# Tuning a nanobody against a cupin protein

An isoleucine on a helix is the landmark of this site on a cupin domain-containing protein from Actinomycetota. The starting nanobody gathers side chains from its framework, CDR1 and CDR3 around it, while also reaching a nearby target loop.

Target sequence: MDADVLDDGNLRLEFTTTGEDSQGQVHEMRATYRPDSALPIAHLHPQQSEHFSVLEGEMWCLVDGVETTLRAGDSIDIPAGSVHQMRNPGAENAVVTWQTRPALRTGEFHRELAVARRSGDISAVLAVVSEYSDVFVVAPQA

Starting nanobody: QVQLVESGGGLVQAEGSLRLSCLVSGDAFGISHFGWYRQAPGKQREFVARIYRGGSTTYADSVRGRFTISKDNSKKTLYLQMGSLQPEDTAVYYCRLDFLGGYWGQGTQVTVSS

Backbone model:
Amino acid sequence: MDADVLDDGNLRLEFTTTGEDSQGQVHEMRATYRPDSALPIAHLHPQQSEHFSVLEGEMWCLVDGVETTLRAGDSIDIPAGSVHQMRNPGAENAVVTWQTRPALRTGEFHRELAVARRSGDISAVLAVVSEYSDVFVVAPQA
Amino acid sequence: QVQLVESGGGLVQAEGSLRLSCLVSGDAFGISHFGWYRQAPGKQREFVARIYRGGSTTYADSVRGRFTISKDNSKKTLYLQMGSLQPEDTAVYYCRLDFLGGYWGQGTQVTVSS
């Protein structure tokens, strides 16, 4: 089993640079968002910034209330603390590179989240979110 | 442990109305987004309507003005009010819960006769 590839049927993540590889500086993935991917709850990363570059398809993004559609060749930066959501609303796969800086526990978070998602048990997903509040925080409802 | 159970489908004549319900079991209702999707025979599943956690809504162009999505947090139930139904609305209708992943119900058949 390749521990650096996670696939829950909706989102496939391939770890291309881990925190261990980068001495904590970055966690980088290639992500494949399958068509009509689930809309995540609005969230933020309290201590980390993100950079997404779209390689194929399109991604819908909402960042601090600003809506953007990214297509192949486009990128977006999401500052630490910025409330955001992203999904693939289209009929084709979307492929992005996804960097998180600094890495912190991002790798562990995605591994635990993938296991919880495959179980089909939302309570398990909520438990992972609660455990990893250093890297993932559900945004307050306005 | 999350279960999504659709009901309210059936046979209806053109220009008729139906109200679909989706009962959501589990603890995530208040922190999720919801949608209705449909799949007609031989076609891909298509988006119908979405209601966000905060209550705002969006609709597919084909149903805008005829269908209304709503929810009742106390009953943990998602609704789709369908009016002015036409034969092309015939499909299996699915509810979907979005949080950090997507979860589907088993679907309910809606058949609109001429």
């Amino acid at each position: 089993m390749d521990a650096d590839v996670l696939d829950d049927g909706n989102l496939r993540l391939e770890f291309t640079t881990t925190g261990e590889d980068s001495q904590g500086q970055v966690h980088e993935m290639r992500a494949t968002y399958r068509p009509d991917s689930a809309l995540p709850i609005a969230h933020l990363h309290p201590q980390q910034s993100e950079h997404f570059s779209v390689l194929e398809g399109e991604m819908w993004c909402l960042v601090d209330g600003v809506e953007t559609t990214l297509r192949a060749g486009d990128s977006i930066d999401i500052p630490a603390g910025s409330v955001h959501q992203m999904r693939n609303p289209g009929a084709e796969n979307a492929v992005v590179t996804w960097q998180t800086r600094p890495a912190l526990r991002t790798g562990e978070f995605h591994r635990e989240l993938a296991v919880a998602r495959r179980s089909g048990d939302i309570s398990a997903v909520l438990a992972v979110v609660s455990e990893y509040s250093d890297v993932f925080v559900v945004a307050p409802q306005a | 442990q999350v279960q999504l159970v659709e009901s309210g489908g059936g046979l209806v004549q053109a220009e008729g109305s139906l109200r679909l319900s989706c009962l959501v079991s589990g603890d995530a209702f208040g922190i999720s987004h919801f949608g209705w999707y449909r799949q007609a025979p031989g076609k891909q599943r298509e988006f119908v309507a979405r209601i966000y956690r905060g209550g705002s809504t969006t609709y597919a162009d084909s149903v805008r003005g005829r269908f209304t999505i709503s929810k009742d947090n106390s009953k943990k139930t998602l609704y789709l009010q369908m009016g002015s139904l036409q034969p092309e609305d015939t499909a299996v209708y699915y509810c979907r819960l979005d949080f950090l992943g997507g979860y589907w119900g088993q679907g309910t058949q809606v058949t609109v006769s001429s």

That isoleucine is target Ile122, and the loop includes target Asp36 to Ile41. Numbering is sequential along each chain, with no antibody scheme, and every mutation is in the binder. All structures and effects on binding here are computed predictions, not measurements.

## 1. Ile31Gln

Is Ile31Gln predicted to weaken binding?

Result: Yes, by a wide margin. In CDR1, Ile31 rests against target Leu126, and with glutamine the nanobody cannot be placed reliably. A polar amide probably suits this greasy helix surface poorly. The starting design remains the running best.

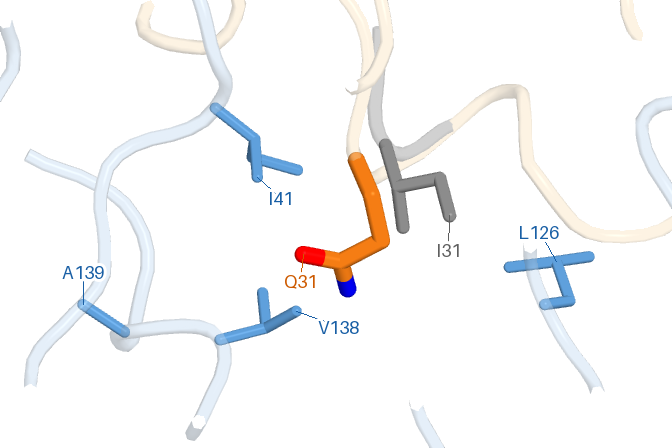
Ile31Gln, with the old side chain in gray, the new one in orange, and target Ile41, Leu126, Val138 and Ala139 in blue. In every panel, a dashed line is a polar contact in that particular model; the text goes by what most predictions agree on, which may be fewer bonds.

## 2. Tyr103Glu

Is the Tyr103Glu mutant modelled as stronger or weaker than the running best?

Result: Much weaker. The CDR3 tyrosine lies against target Gly120 and Ile122, whereas glutamate leaves the binding position uncertain. Putting a charge beside that hydrophobic isoleucine is probably costly.

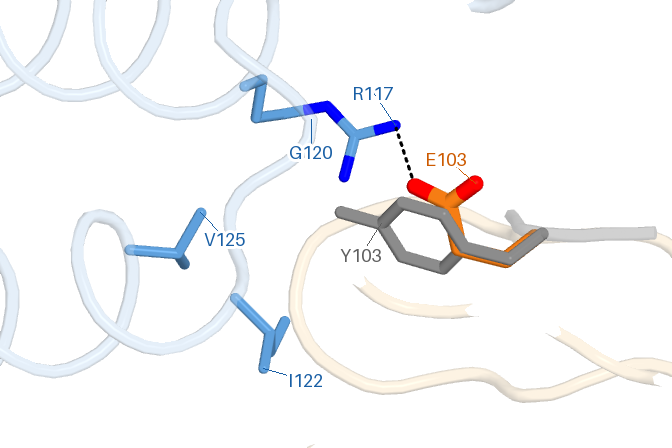
Tyr103Glu beside target Arg117, Gly120, Ile122 and Val125.

## 3. Tyr103Met

Is Tyr103Met a predicted upgrade for binding?

Result: No, it is a large downgrade. Methionine is hydrophobic, yet no convincing complex emerges. This design may depend on the flat ring to cover target Gly120 and Ile122.

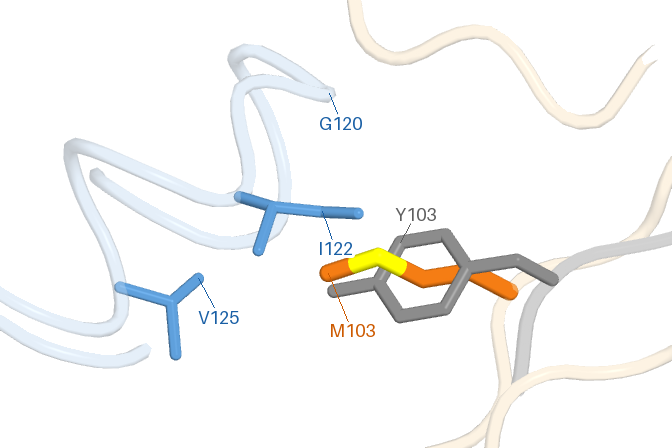
Tyr103Met beside target Gly120, Ile122 and Val125.

## 4. Arg50Met

Does Arg50Met lower the predicted affinity?

Result: Yes, it does. Arg50 in CDR2 sits near target Arg87, so removing a positive charge might seem helpful, but the mutant has no dependable binding position. The starting contacts do not explain the loss.

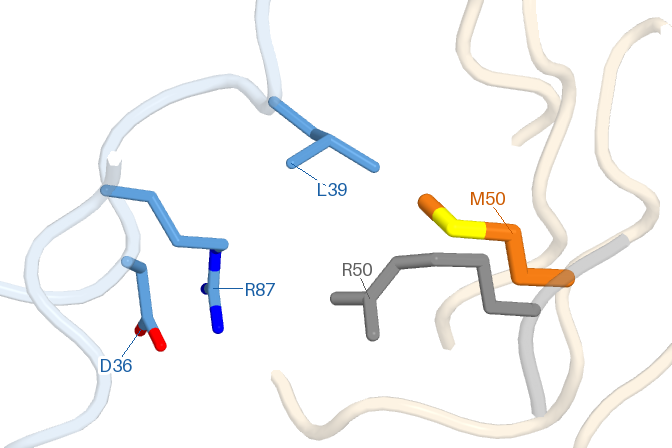
Arg50Met with target Asp36, Leu39 and Arg87.

## 5. Gly54Ser

Which better describes Gly54Ser in the predictions, stronger or weaker?

Result: Neither; it is about equivalent. Glycine and serine both just graze target Gln141 from CDR2. Elsewhere, binder Arg96 loses its salt bridge to target Asp36 with no evident net cost. The mutation is not kept.

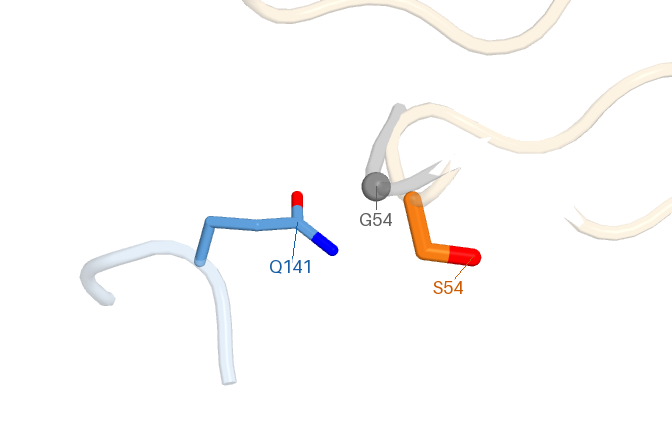
Gly54Ser near target Gln141.

## 6. Phe99Tyr

Is Phe99Tyr expected to improve on the running best?

Result: No, it is a downgrade. Phe99 in CDR3 nestles among target Ile41, Ile122, Val125 and Leu126, and its backbone hydrogen bonds to that of Ile41. With tyrosine the arrangement becomes uncertain, perhaps because this oily pocket offers the added hydroxyl neither room nor a partner.

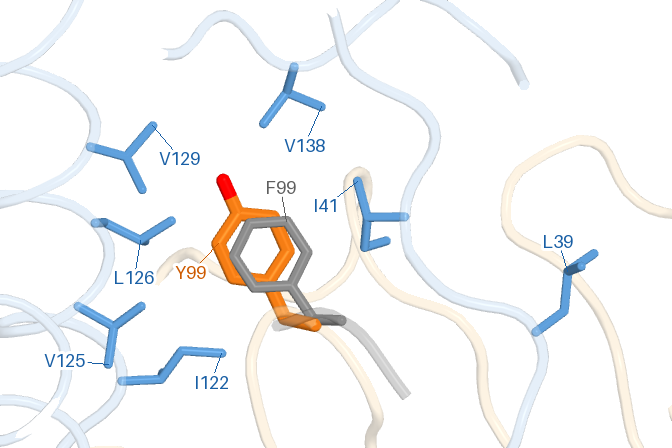
Phe99Tyr among target Leu39, Ile41, Ile122, Val125, Leu126, Val129 and Val138.

## 7. Tyr52Ile

Does Tyr52Ile weaken the modelled binding?

Result: No, it strengthens it, and this mutant becomes the running best. The CDR2 tyrosine presses on target Leu39, while isoleucine hardly reaches it. Reduced contact does not itself explain a gain, though a smaller side chain may let its neighbours settle better.

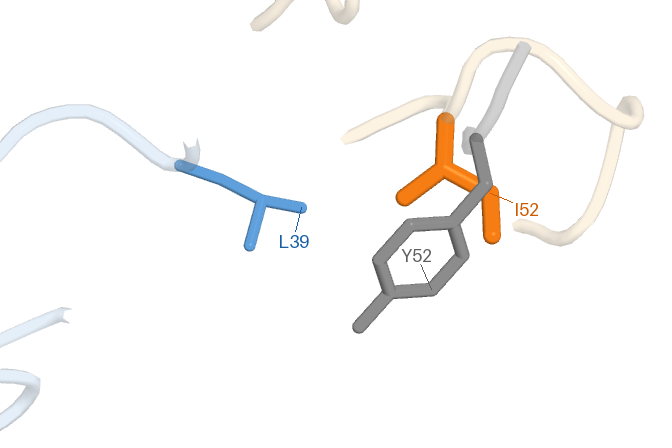
Tyr52Ile next to target Leu39.

## 8. Gly102Ile

Does adding Gly102Ile give a stronger or a weaker predicted binder?

Result: A stronger one, so it joins Tyr52Ile in the running best. Glycine at this CDR3 position only brushes target Ala38, but isoleucine fits against target Asn10, Ser37 and Ala38. Filling that space probably helps, even though binder Arg96 now lies near the like charge of target Arg87.

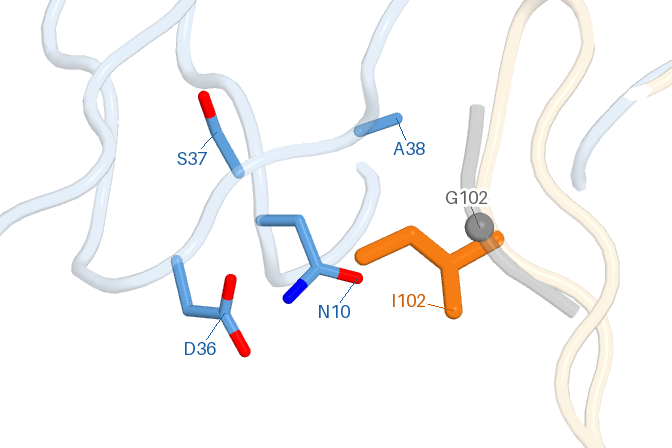
Gly102Ile with target Asn10, Asp36, Ser37 and Ala38.

## 9. Ile52Tyr

With Ile102 in place, is the reversal Ile52Tyr a predicted upgrade?

Result: No, it is a steep downgrade. Tyrosine again leans on target Leu39, as now does binder Arg50, and binder Leu100 meets target Ile41. More contact need not mean a better fit: both comparisons at position 52 favor isoleucine, which stays.

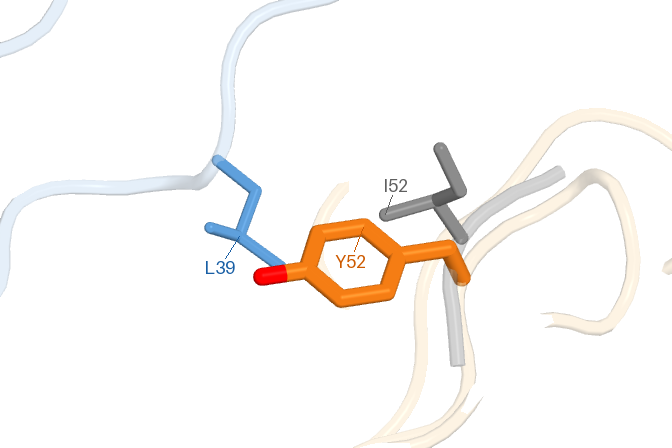
Ile52Tyr next to target Leu39.

## 10. His33Asp

Is His33Asp expected to loosen binding?

Result: Yes, greatly. In the running best, His33 of CDR1 sits against target Leu39 and hydrogen bonds to the backbone of target Pro40. Aspartate loses that bond and scarcely reaches Leu39, probably because it is shorter and cannot donate a hydrogen bond. A new contact between binder Leu100 and target Ile41 does not compensate.

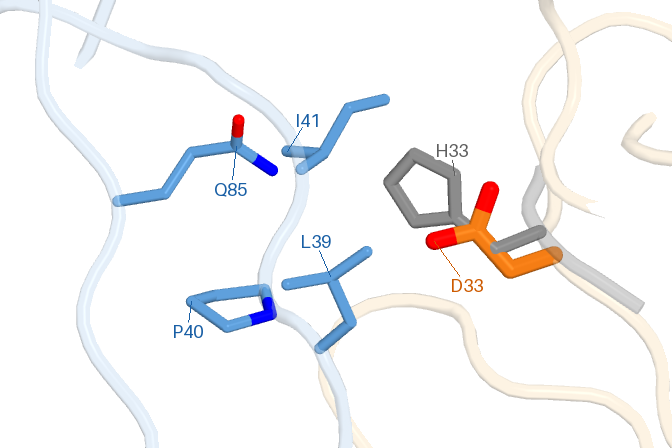
His33Asp with target Leu39, Pro40, Ile41 and Gln85.

## 11. Leu100Asp

Is the Leu100Asp mutant computed to bind more tightly or more loosely?

Result: Neither; it is about level, and leucine stays. In CDR3, Leu100 contacts target Leu113, Val125 and Phe136. Aspartate keeps the Val125 contact and forms a salt bridge with target Arg117, while binder Leu97 slips off target Ile122. The charge pair plausibly offsets the lost hydrophobic packing.

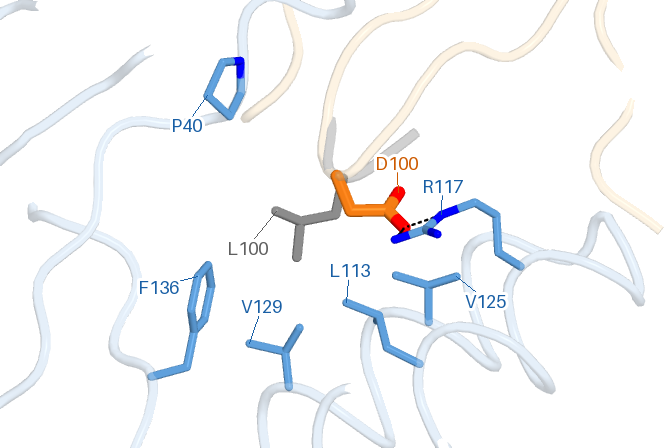
Leu100Asp among target Pro40, Leu113, Arg117, Val125, Val129 and Phe136.

## 12. Tyr103Met

Is Tyr103Met a predicted upgrade now that the binder carries Ile52 and Ile102?

Result: No, it is a sideways move and is not kept. Methionine only skims target Gly120, Asp121 and Ile122, giving up the ring's closer fit. The same mutation is very damaging in the starting design, so the improved interface may rely less on this ring.

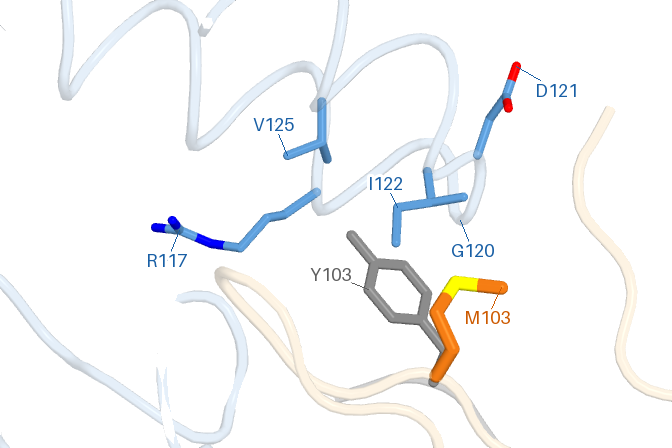
Tyr103Met beside target Arg117, Gly120, Asp121, Ile122 and Val125.

## 13. Arg53Phe

Does Arg53Phe make a weaker binder in the predictions?

Result: Yes, weaker. Arg53 in CDR2 stretches along target Ile41 and Gln141, hydrogen bonding to Gln141 and to the backbone of target Ala139. Phenylalanine retains only the packing against Gln141, suggesting that arginine's reach and polar tip matter here.

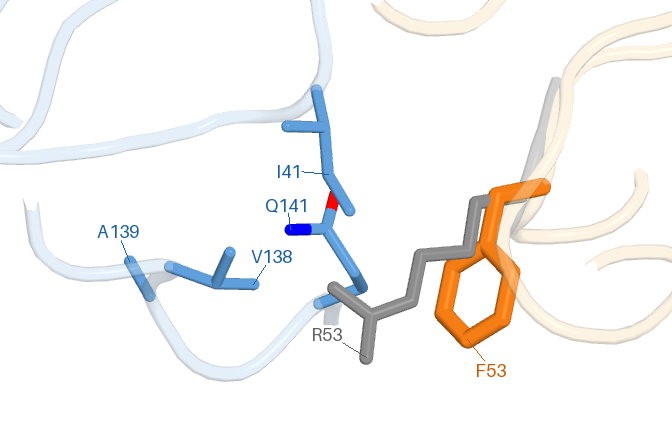
Arg53Phe with target Ile41, Val138, Ala139 and Gln141.

## 14. Tyr103Gly

Which way does Tyr103Gly move the predicted affinity?

Result: Sharply down. Glycine gives up tyrosine's hold on target Gly120 and Ile122 and makes no lasting contact of its own. Since this background tolerates methionine, the position seems to need some bulk, although glycine may also make the backbone too flexible.

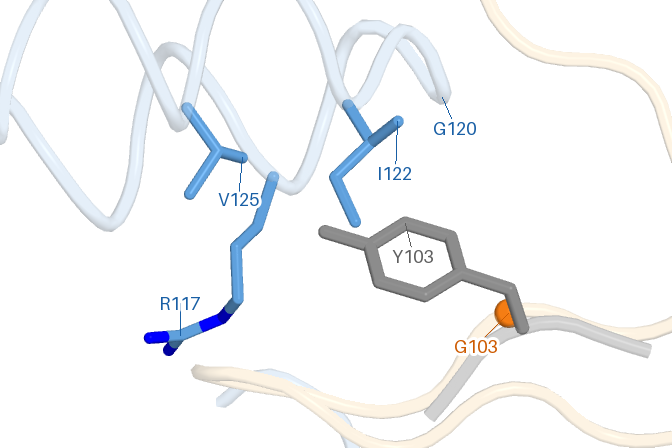
Tyr103Gly beside target Arg117, Gly120, Ile122 and Val125.

## 15. Asp27Asn

Is Asp27Asn a step up in modelled binding?

Result: No, it is a step sideways, and aspartate stays. Either residue at this CDR1 position makes only glancing contact with target Leu126, so the charge probably matters little. Binder Ile31 gains a contact with target Ile41 without clear benefit.

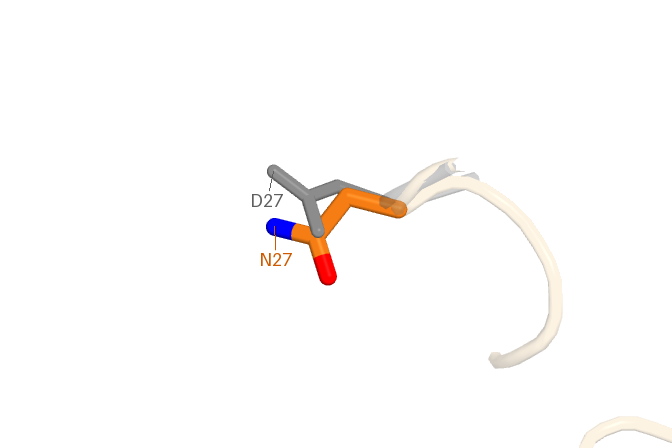
Asp27Asn, with no target residue close enough to be drawn.

## 16. Ala28Ser

Is Ala28Ser predicted to cost affinity?

Result: No, it is essentially unchanged, and alanine stays. Both small CDR1 side chains tuck against target Ile122, so there appears to be room for a hydroxyl. Framework Tyr37 of the binder stops packing against target Asp36, with little net effect.

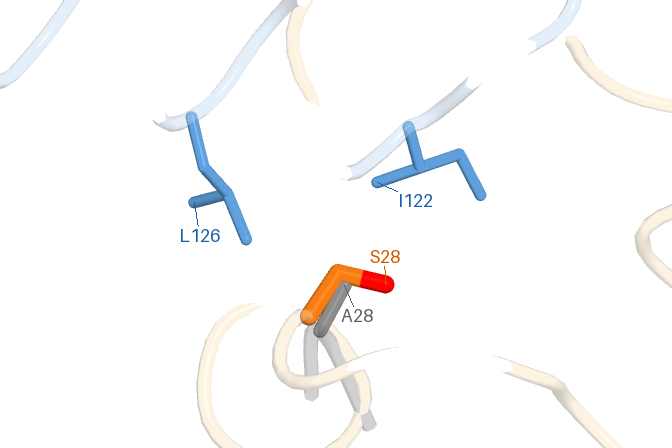
Ala28Ser near target Ile122 and Leu126.

## 17. Asp98Arg

Is the Asp98Arg mutant expected to be stronger or weaker than the running best?

Result: Far weaker. Asp98 in CDR3 fits against target Ala38 and hydrogen bonds to the backbone of target Leu39. Arginine yields no trustworthy complex, probably because it is too long and cannot take over as a hydrogen bond acceptor.

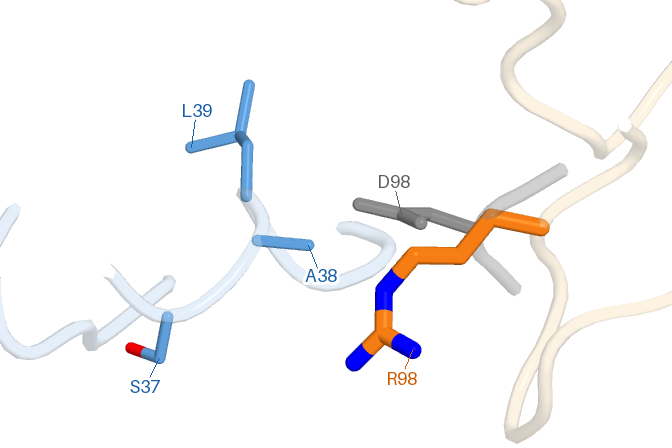
Asp98Arg with target Ser37, Ala38 and Leu39.

## What this target wants from a binder

The best design overall is Tyr52Ile + Gly102Ile. It is predicted to bind far better than the starting nanobody, with moderate confidence in the modelled interface.

Final nanobody: QVQLVESGGGLVQAEGSLRLSCLVSGDAFGISHFGWYRQAPGKQREFVARIIRGGSTTYADSVRGRFTISKDNSKKTLYLQMGSLQPEDTAVYYCRLDFLGIYWGQGTQVTVSS

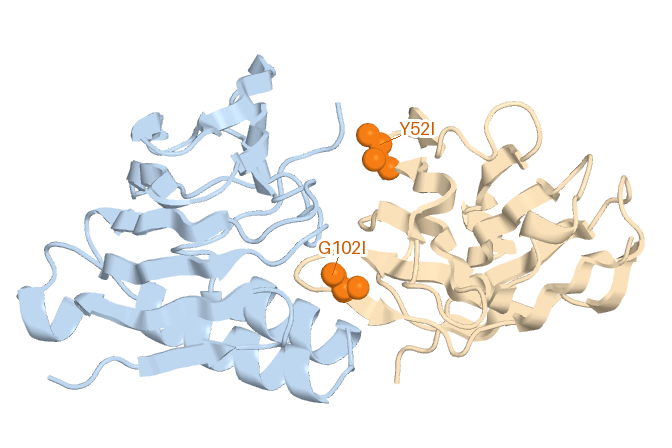
The whole final complex, with the target in pale blue, the binder in pale orange, and the Tyr52Ile + Gly102Ile side chains as orange spheres.

Against target Ile122, Val125 and Leu126, the predictions favor hydrophobic cover: phenylalanine over tyrosine at binder position 99, isoleucine over glutamine at 31, and a bulky, uncharged residue at 103. Tyrosine serves there throughout, while methionine matches it only in the improved background. Position 100 accepts either leucine or an aspartate paired with target Arg117.

Along the target's loops, the predictions favor keeping binder His33, Arg53 and Asp98, whose side chains hydrogen bond to the target backbone. They also favor Arg50 over methionine; in the final model, both it and binder Arg96 form salt bridges with target Asp36. Isoleucine is preferred at 102, where it adds packing, and at 52, where it trims bulk beside target Leu39.

Binder positions 27, 28 and 54 tolerate the mild changes tried. The predictions argue against giving up those hydrogen bonds to the target backbone, restoring tyrosine at 52, or placing glutamate or glycine at 103.